Side-chain edits in a minibinder against a sigma-70 family protein

The target was an RNA polymerase sigma factor of the sigma-70 family from Flavobacteriaceae, possibly a single domain of it.

Target sequence: MEENHIKALKTGDPLAVSKLYNSQREAFLNFGKKYGLSYDDLSDIYQEAFIALRKHALNDKLSSVNSSLKTYLFGIGKFMIFDLLKEKKRTTSYEPSKSGIHDAIEIISTENNENELSHEQGLLNTYFKKLGKKCQEVLTLFYSRGLSIDEIVEHSDYTDSSVVRSQKSRCLKTLKDMIKS

Starting binder, 64 residues: MKITEKEAYKFAKRFLEETQSEIEEYSEEDLDDMINAFINLLKEKYGIDLEKIYSIFMLVLVNS

A model of the two together, with the target as the first chain:
């Protein structure tokens, strides 16, 4: 299914590309309203996000899409929104109360604590090493090597993508439970 | 242009928190795709090592 959209992006078929572009535009603009950005900003962001989507298709970065191209496109768009909001905070009087960033996040972070991040990374590493070897393997392949679920299936003993995804979810939950306990 | 590991962590945390507030609309596969898009753009714009970005996201997911 997504293979057809990826192919259209790569070949540049004007009708297929235009249809994809138009199919998600209103949904994205409505989604972006909560961030306090102007229609013009959101429209520019959507356009740039779609250009990036096509660039990623041409560079074979979409081979790891697990669900839908729409979701990947919205991920690109959300990144660009947050990046724009970050730049606005640095260059002008910020408007934190109007952004879709909940809880009125301040521009100057008092939680800029290098010791805290380092400590949490140490805890993660400690508990990761306590996982069973299959959990360490799956999480490493997915989160450290960036393999898609399908690629993990091809390079492992797992029978199909559903099994790998279930194992990944269980492994993450186990790790989370260890760290919280 | 460079970004510190701490700044990348905060950026990833904000992204994931906003995305997870919408989890009722997104499957686990949807979340993975949005994270992959974010990782690709972090690398493209800020040049952060992919393995560091992925480990940052795992840390954020575990702490969420």

The site was broad and mostly helical. The binder's first two helices lay against target residues including T71, Y72, F79 and F82, bordered by the charged K78, D83 and K86. Its third helix met another stretch of the target, including L124, Y143 and L175. All structures were computed, and every statement about binding rests on a prediction of the interface rather than a measurement. Each round edited the best design so far, called the incumbent, and was compared with it.

The first round made L61E in the binder's third helix, where the leucine rested against target Y143. The predicted effect was positive, and the variant became the incumbent. The glutamate kept that contact, added a hydrogen bond to Y143 and reached target L172. Its carboxylate may have suited the tyrosine hydroxyl while its carbon stem did the packing, although contacts also shifted elsewhere.

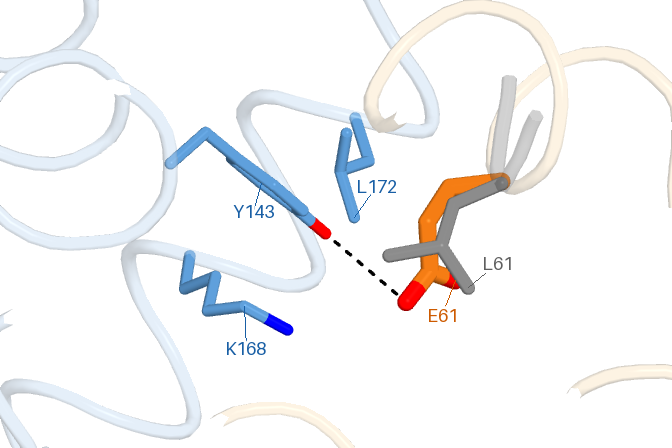
Binder edit L61E beside target Y143, K168 and L172, with the old side chain gray, the new one orange and target residues blue. Throughout, dashed lines are the polar contacts of just the one model drawn; a bond that most other predictions lack is treated as absent in the text.

Round two paired E28L, in the second helix, with E61V. Binder E28 only grazed target R165, while E61 held Y143 and L172. Predicted affinity was far lower, and both edits were dropped. L28 stayed at the margin, and V61 touched the same neighbors without the hydrogen bond. Losing that bond or the negative charge near R165 could have mattered, but the two were not separated.

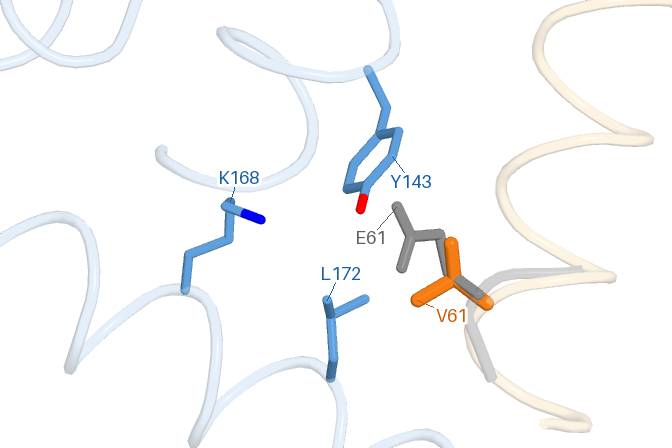
Binder edit E61V with target Y143, K168 and L172.

Round three combined F11L and Y54F. In the first helix, F11 lay against target F79, F82 and D83. In the third, Y54 hydrogen-bonded to target N125 and leaned on Y143 and S144. This variant was predicted to bind more tightly, and both edits were carried forward. L11 kept the same partners, while F54 gave up the hydrogen bond and extended its packing to target F128, L139 and T140. Without a hydroxyl, the ring plausibly settled further into a largely nonpolar pocket, though L11 may have shared the credit.

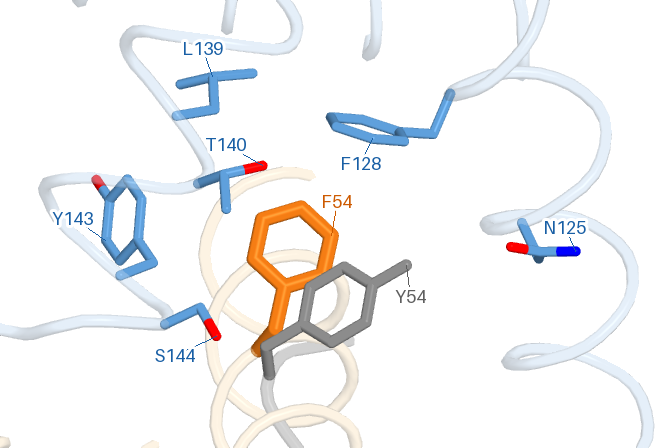
Binder edit Y54F among target N125, F128, L139, T140, Y143 and S144.

In round four, E28F replaced the glutamate at the fringe of target R165. The predicted effect was negative, so the incumbent stayed. The new ring met target F31, T71 and F74, while the first helix lost contacts with Y35 and K86. Both hydrophobic replacements at 28 had now appeared in poorer designs, suggesting that an acid suited this position despite its slight direct contact.

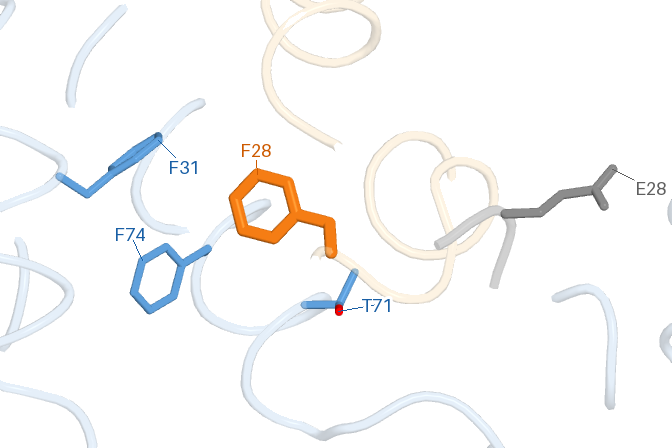
Binder edit E28F with target F31, T71 and F74, the old binder laid onto the new pose.

Round five introduced T19W and Y46N. Binder T19 scarcely reached target K78, whereas Y46, late in the second helix, hydrogen-bonded to target D83 and K86 and packed against D83. The pair was predicted to bind much more weakly and was discarded. No reliable placement of the binder emerged, so there were no new contacts to read. Asparagine may have been too short to replace the tyrosine, or tryptophan too bulky at 19.

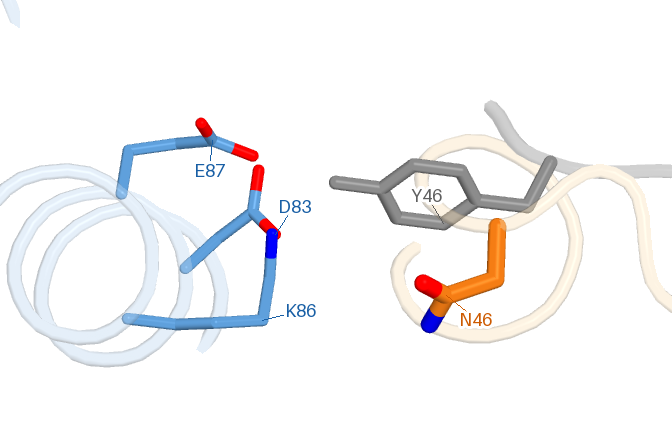
Binder edit Y46N near target D83, K86 and E87, the variant laid onto the earlier design's pose.

The edit in round six was A37V, at a second-helix alanine touching target Y72. Predicted affinity was essentially unchanged, and the alanine was retained. Valine touched target I76 as well as Y72. There seemed to be room for a slightly larger nonpolar group, but little reward for filling it.

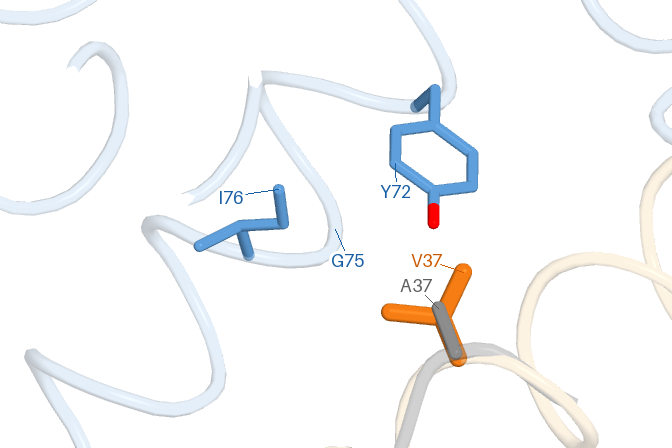
Binder edit A37V beside target Y72, G75 and I76.

Round seven brought together E7D and D30W. Binder E7 packed against target K86 and formed a salt bridge with R90, and D30 sat against target S67 and T71. The predicted effect was strongly negative, and neither edit was kept. The shorter D7 lost the bridge and hardly reached K86, while W30 lay on target F31, T71 and F74. Either change could have been responsible, but as in round four, a new ring on this patch came with no net benefit.

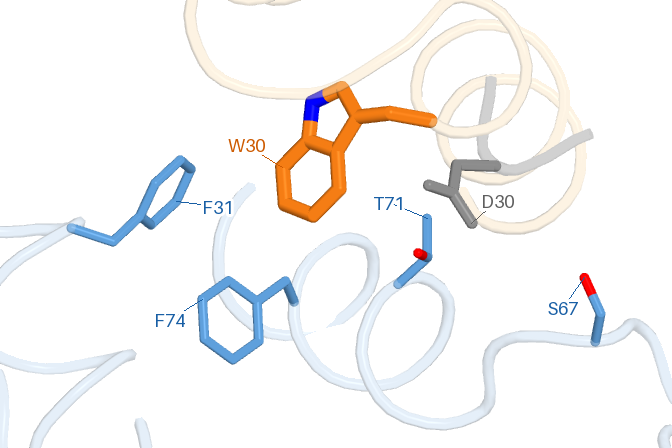
Binder edit D30W with target F31, S67, T71 and F74.

Round eight made L50P and E61L in the third helix. The backbone of L50 hydrogen-bonded to target S144, and E61 still engaged Y143 and L172. Predicted affinity was higher, and this design became the incumbent. P50 preserved the backbone bond, and L61 packed against both neighbors without a hydrogen bond. The contacts did not explain the gain. Proline can steady the start of a helix, and since the opposite edit at 61 had helped earlier, it was a plausible but unproven cause. The hydrogen bond at 61 was evidently dispensable in this setting.

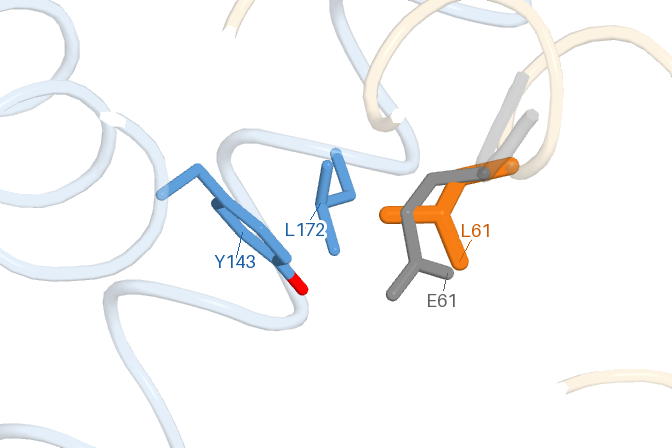
Binder edit E61L against target Y143 and L172.

Round nine tried F54M, where the ring touched target F128, L139, T140, Y143 and S144. The predicted effect was neutral, and phenylalanine stayed. Methionine reached all of these except L139. A long, flexible hydrophobic chain could apparently stand in for the ring.

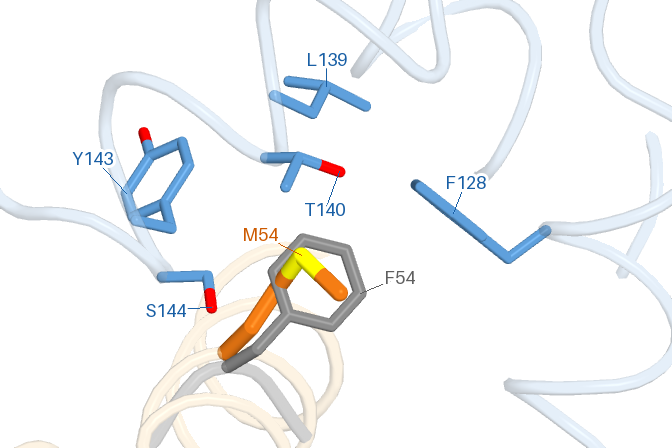
Binder edit F54M among target F128, L139, T140, Y143 and S144.

In round ten the edits were N40E and F54V. Binder N40, in the second helix, hydrogen-bonded to the backbone of target G146, and F54 occupied its pocket. The variant was predicted to bind far more weakly and was set aside. E40 lost the backbone bond and lay against target H56 and K61, while V54 reached only Y143 and S144. Valine was probably too short for the pocket, but the loss at 40 could also have contributed.

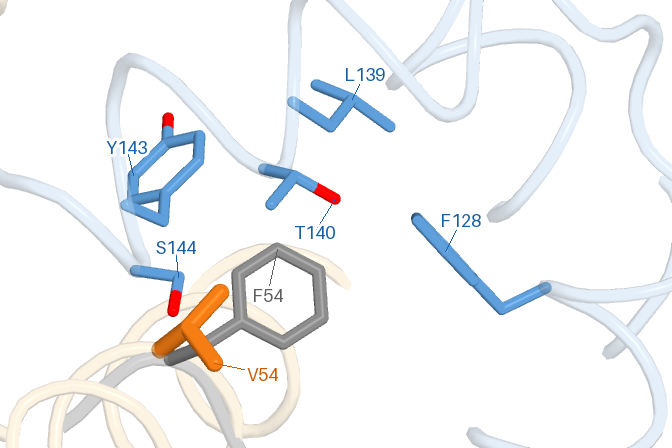
Binder edit F54V with target F128, L139, T140, Y143 and S144.

Round eleven made E5R, at a first-helix residue that just brushed target Q121. Predicted affinity hardly moved, and the incumbent stood. Arginine formed a hydrogen bond to Q121, but such a bond at the edge of an interface may be worth little more than the bonds to water it replaces.

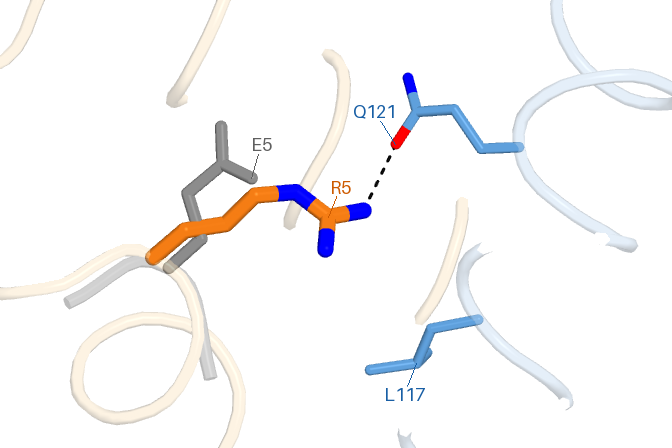
Binder edit E5R near target L117 and Q121.

Round twelve applied F54N alone to the ring packed between target F128 and Y143. Predicted affinity was much lower, so the edit was rejected. Asparagine touched only S144, and binder D33 lost its bonds to the backbone of target N66 and S67. Taken with the methionine and valine variants, this suggested that position 54 needed enough length and nonpolar surface to fill the pocket.

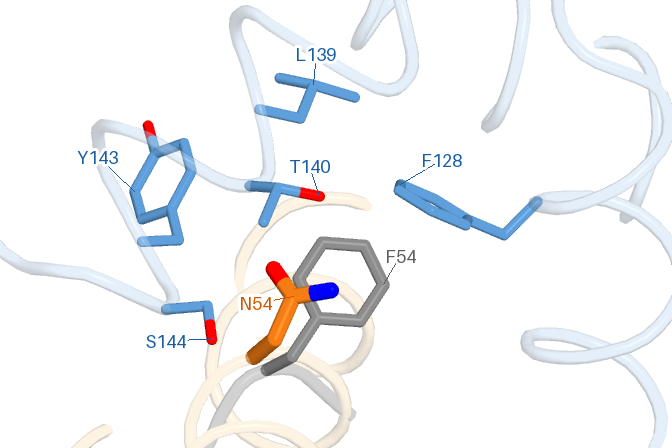
Binder edit F54N with target F128, L139, T140, Y143 and S144.

Round thirteen combined L11F and F38L. Binder L11 contacted target F79, F82 and D83, and F38 met F79 from the second helix. The result was predicted to bind more weakly and was not carried forward. F11 touched the target's F79 and F82 but not D83, and L38 still touched F79. A ring at 38 may have packed better against F79, or leucine may have fitted better at 11; the pair could not distinguish these.

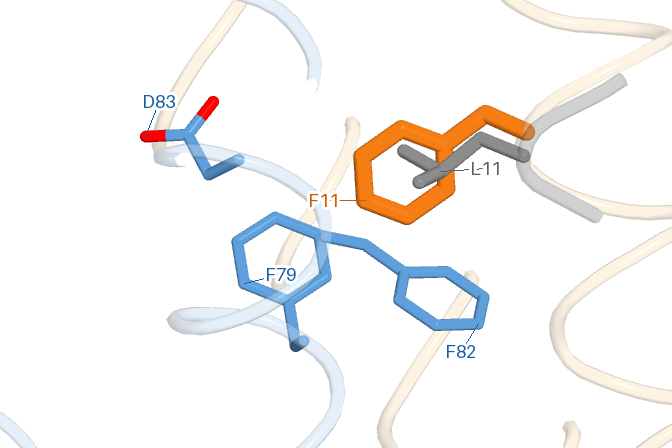
Binder edit L11F against target F79, F82 and D83.

Round fourteen shortened two acids with E22D and E51D. Binder E22 formed salt bridges with target K34 and K78, while E51 was barely in reach of target S144. The predicted effect was negligible, and the incumbent remained. D22 kept the bridge to K78 but lost K34, and D51 stayed peripheral. Preserving the charge and the link to K78 may have been sufficient.

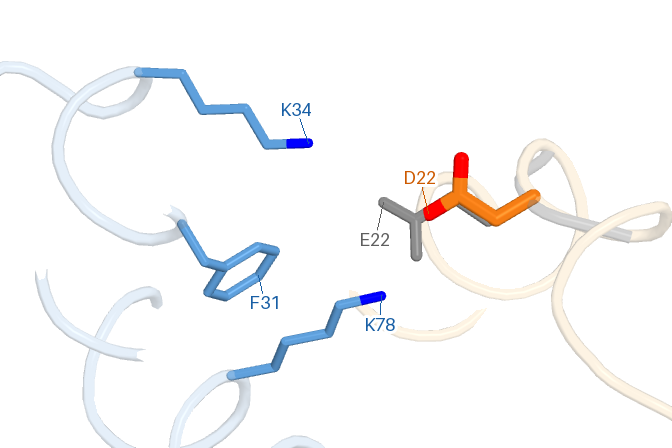
Binder edit E22D near target F31, K34 and K78.

Round fifteen made Y46R and S55Y. Binder Y46 bonded to target D83 and K86, and S55, in the third helix, hydrogen-bonded to target Q121. Predicted affinity was lower, and both edits were dropped. R46 formed a salt bridge with D83 but lost K86, while Y55 packed against Q121, L124 and N125 and hydrogen-bonded to N125. Arginine may have been unwelcome beside the positive K86, or the larger residue at 55 may have crowded its neighbors.

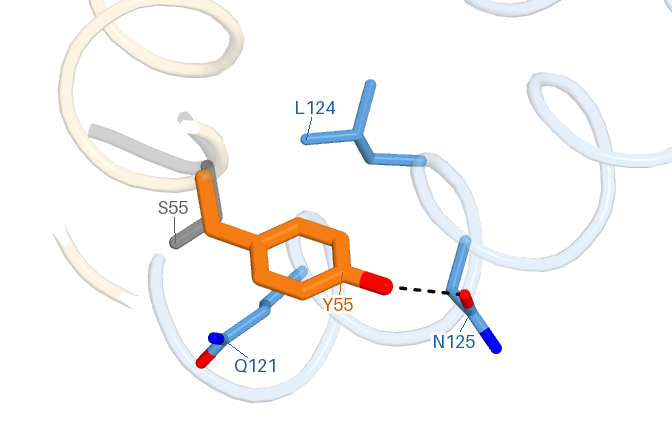
Binder edit S55Y with target Q121, L124 and N125.

The best design overall came from round eight and was predicted to bind far more tightly than the start. It carried F11L, L50P and Y54F, with position 61 back at leucine.

Final binder: MKITEKEAYKLAKRFLEETQSEIEEYSEEDLDDMINAFINLLKEKYGIDPEKIFSIFMLVLVNS

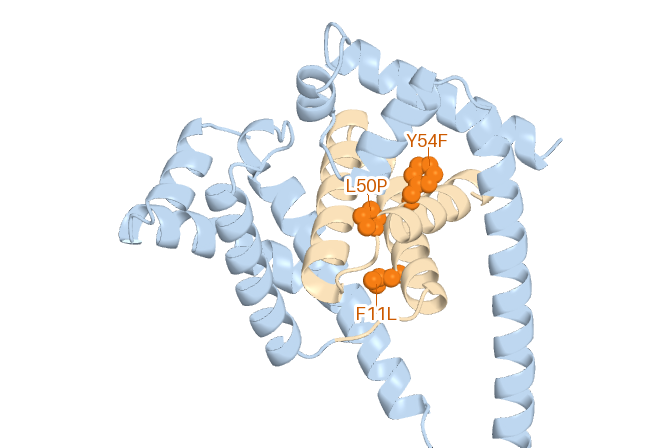
The whole final complex, with the target pale blue, the binder pale orange and side chains that differ from the start as orange spheres.

For this target, the predictions favored a large nonpolar side chain at binder position 54, phenylalanine or methionine, in the pocket around target F128, T140 and Y143. This was the best-supported preference. Nearby, binder M58, L59, L61 and V62 continued the hydrophobic face, and the favored design had proline at 50. Against the target's F79 and F82 patch, the predictions favored binder L11 together with F38.

Around these patches, they favored keeping binder E7 for target R90, an acid at 22 for K78, N40 for the G146 backbone, and Y46 for D83 and K86, although these were only ever changed in paired edits. They argued against short side chains at 54 and hydrophobic replacements for the binder's acids at 28 and 30, most directly E28F. Extra contacts at 5 and 37 brought no predicted gain.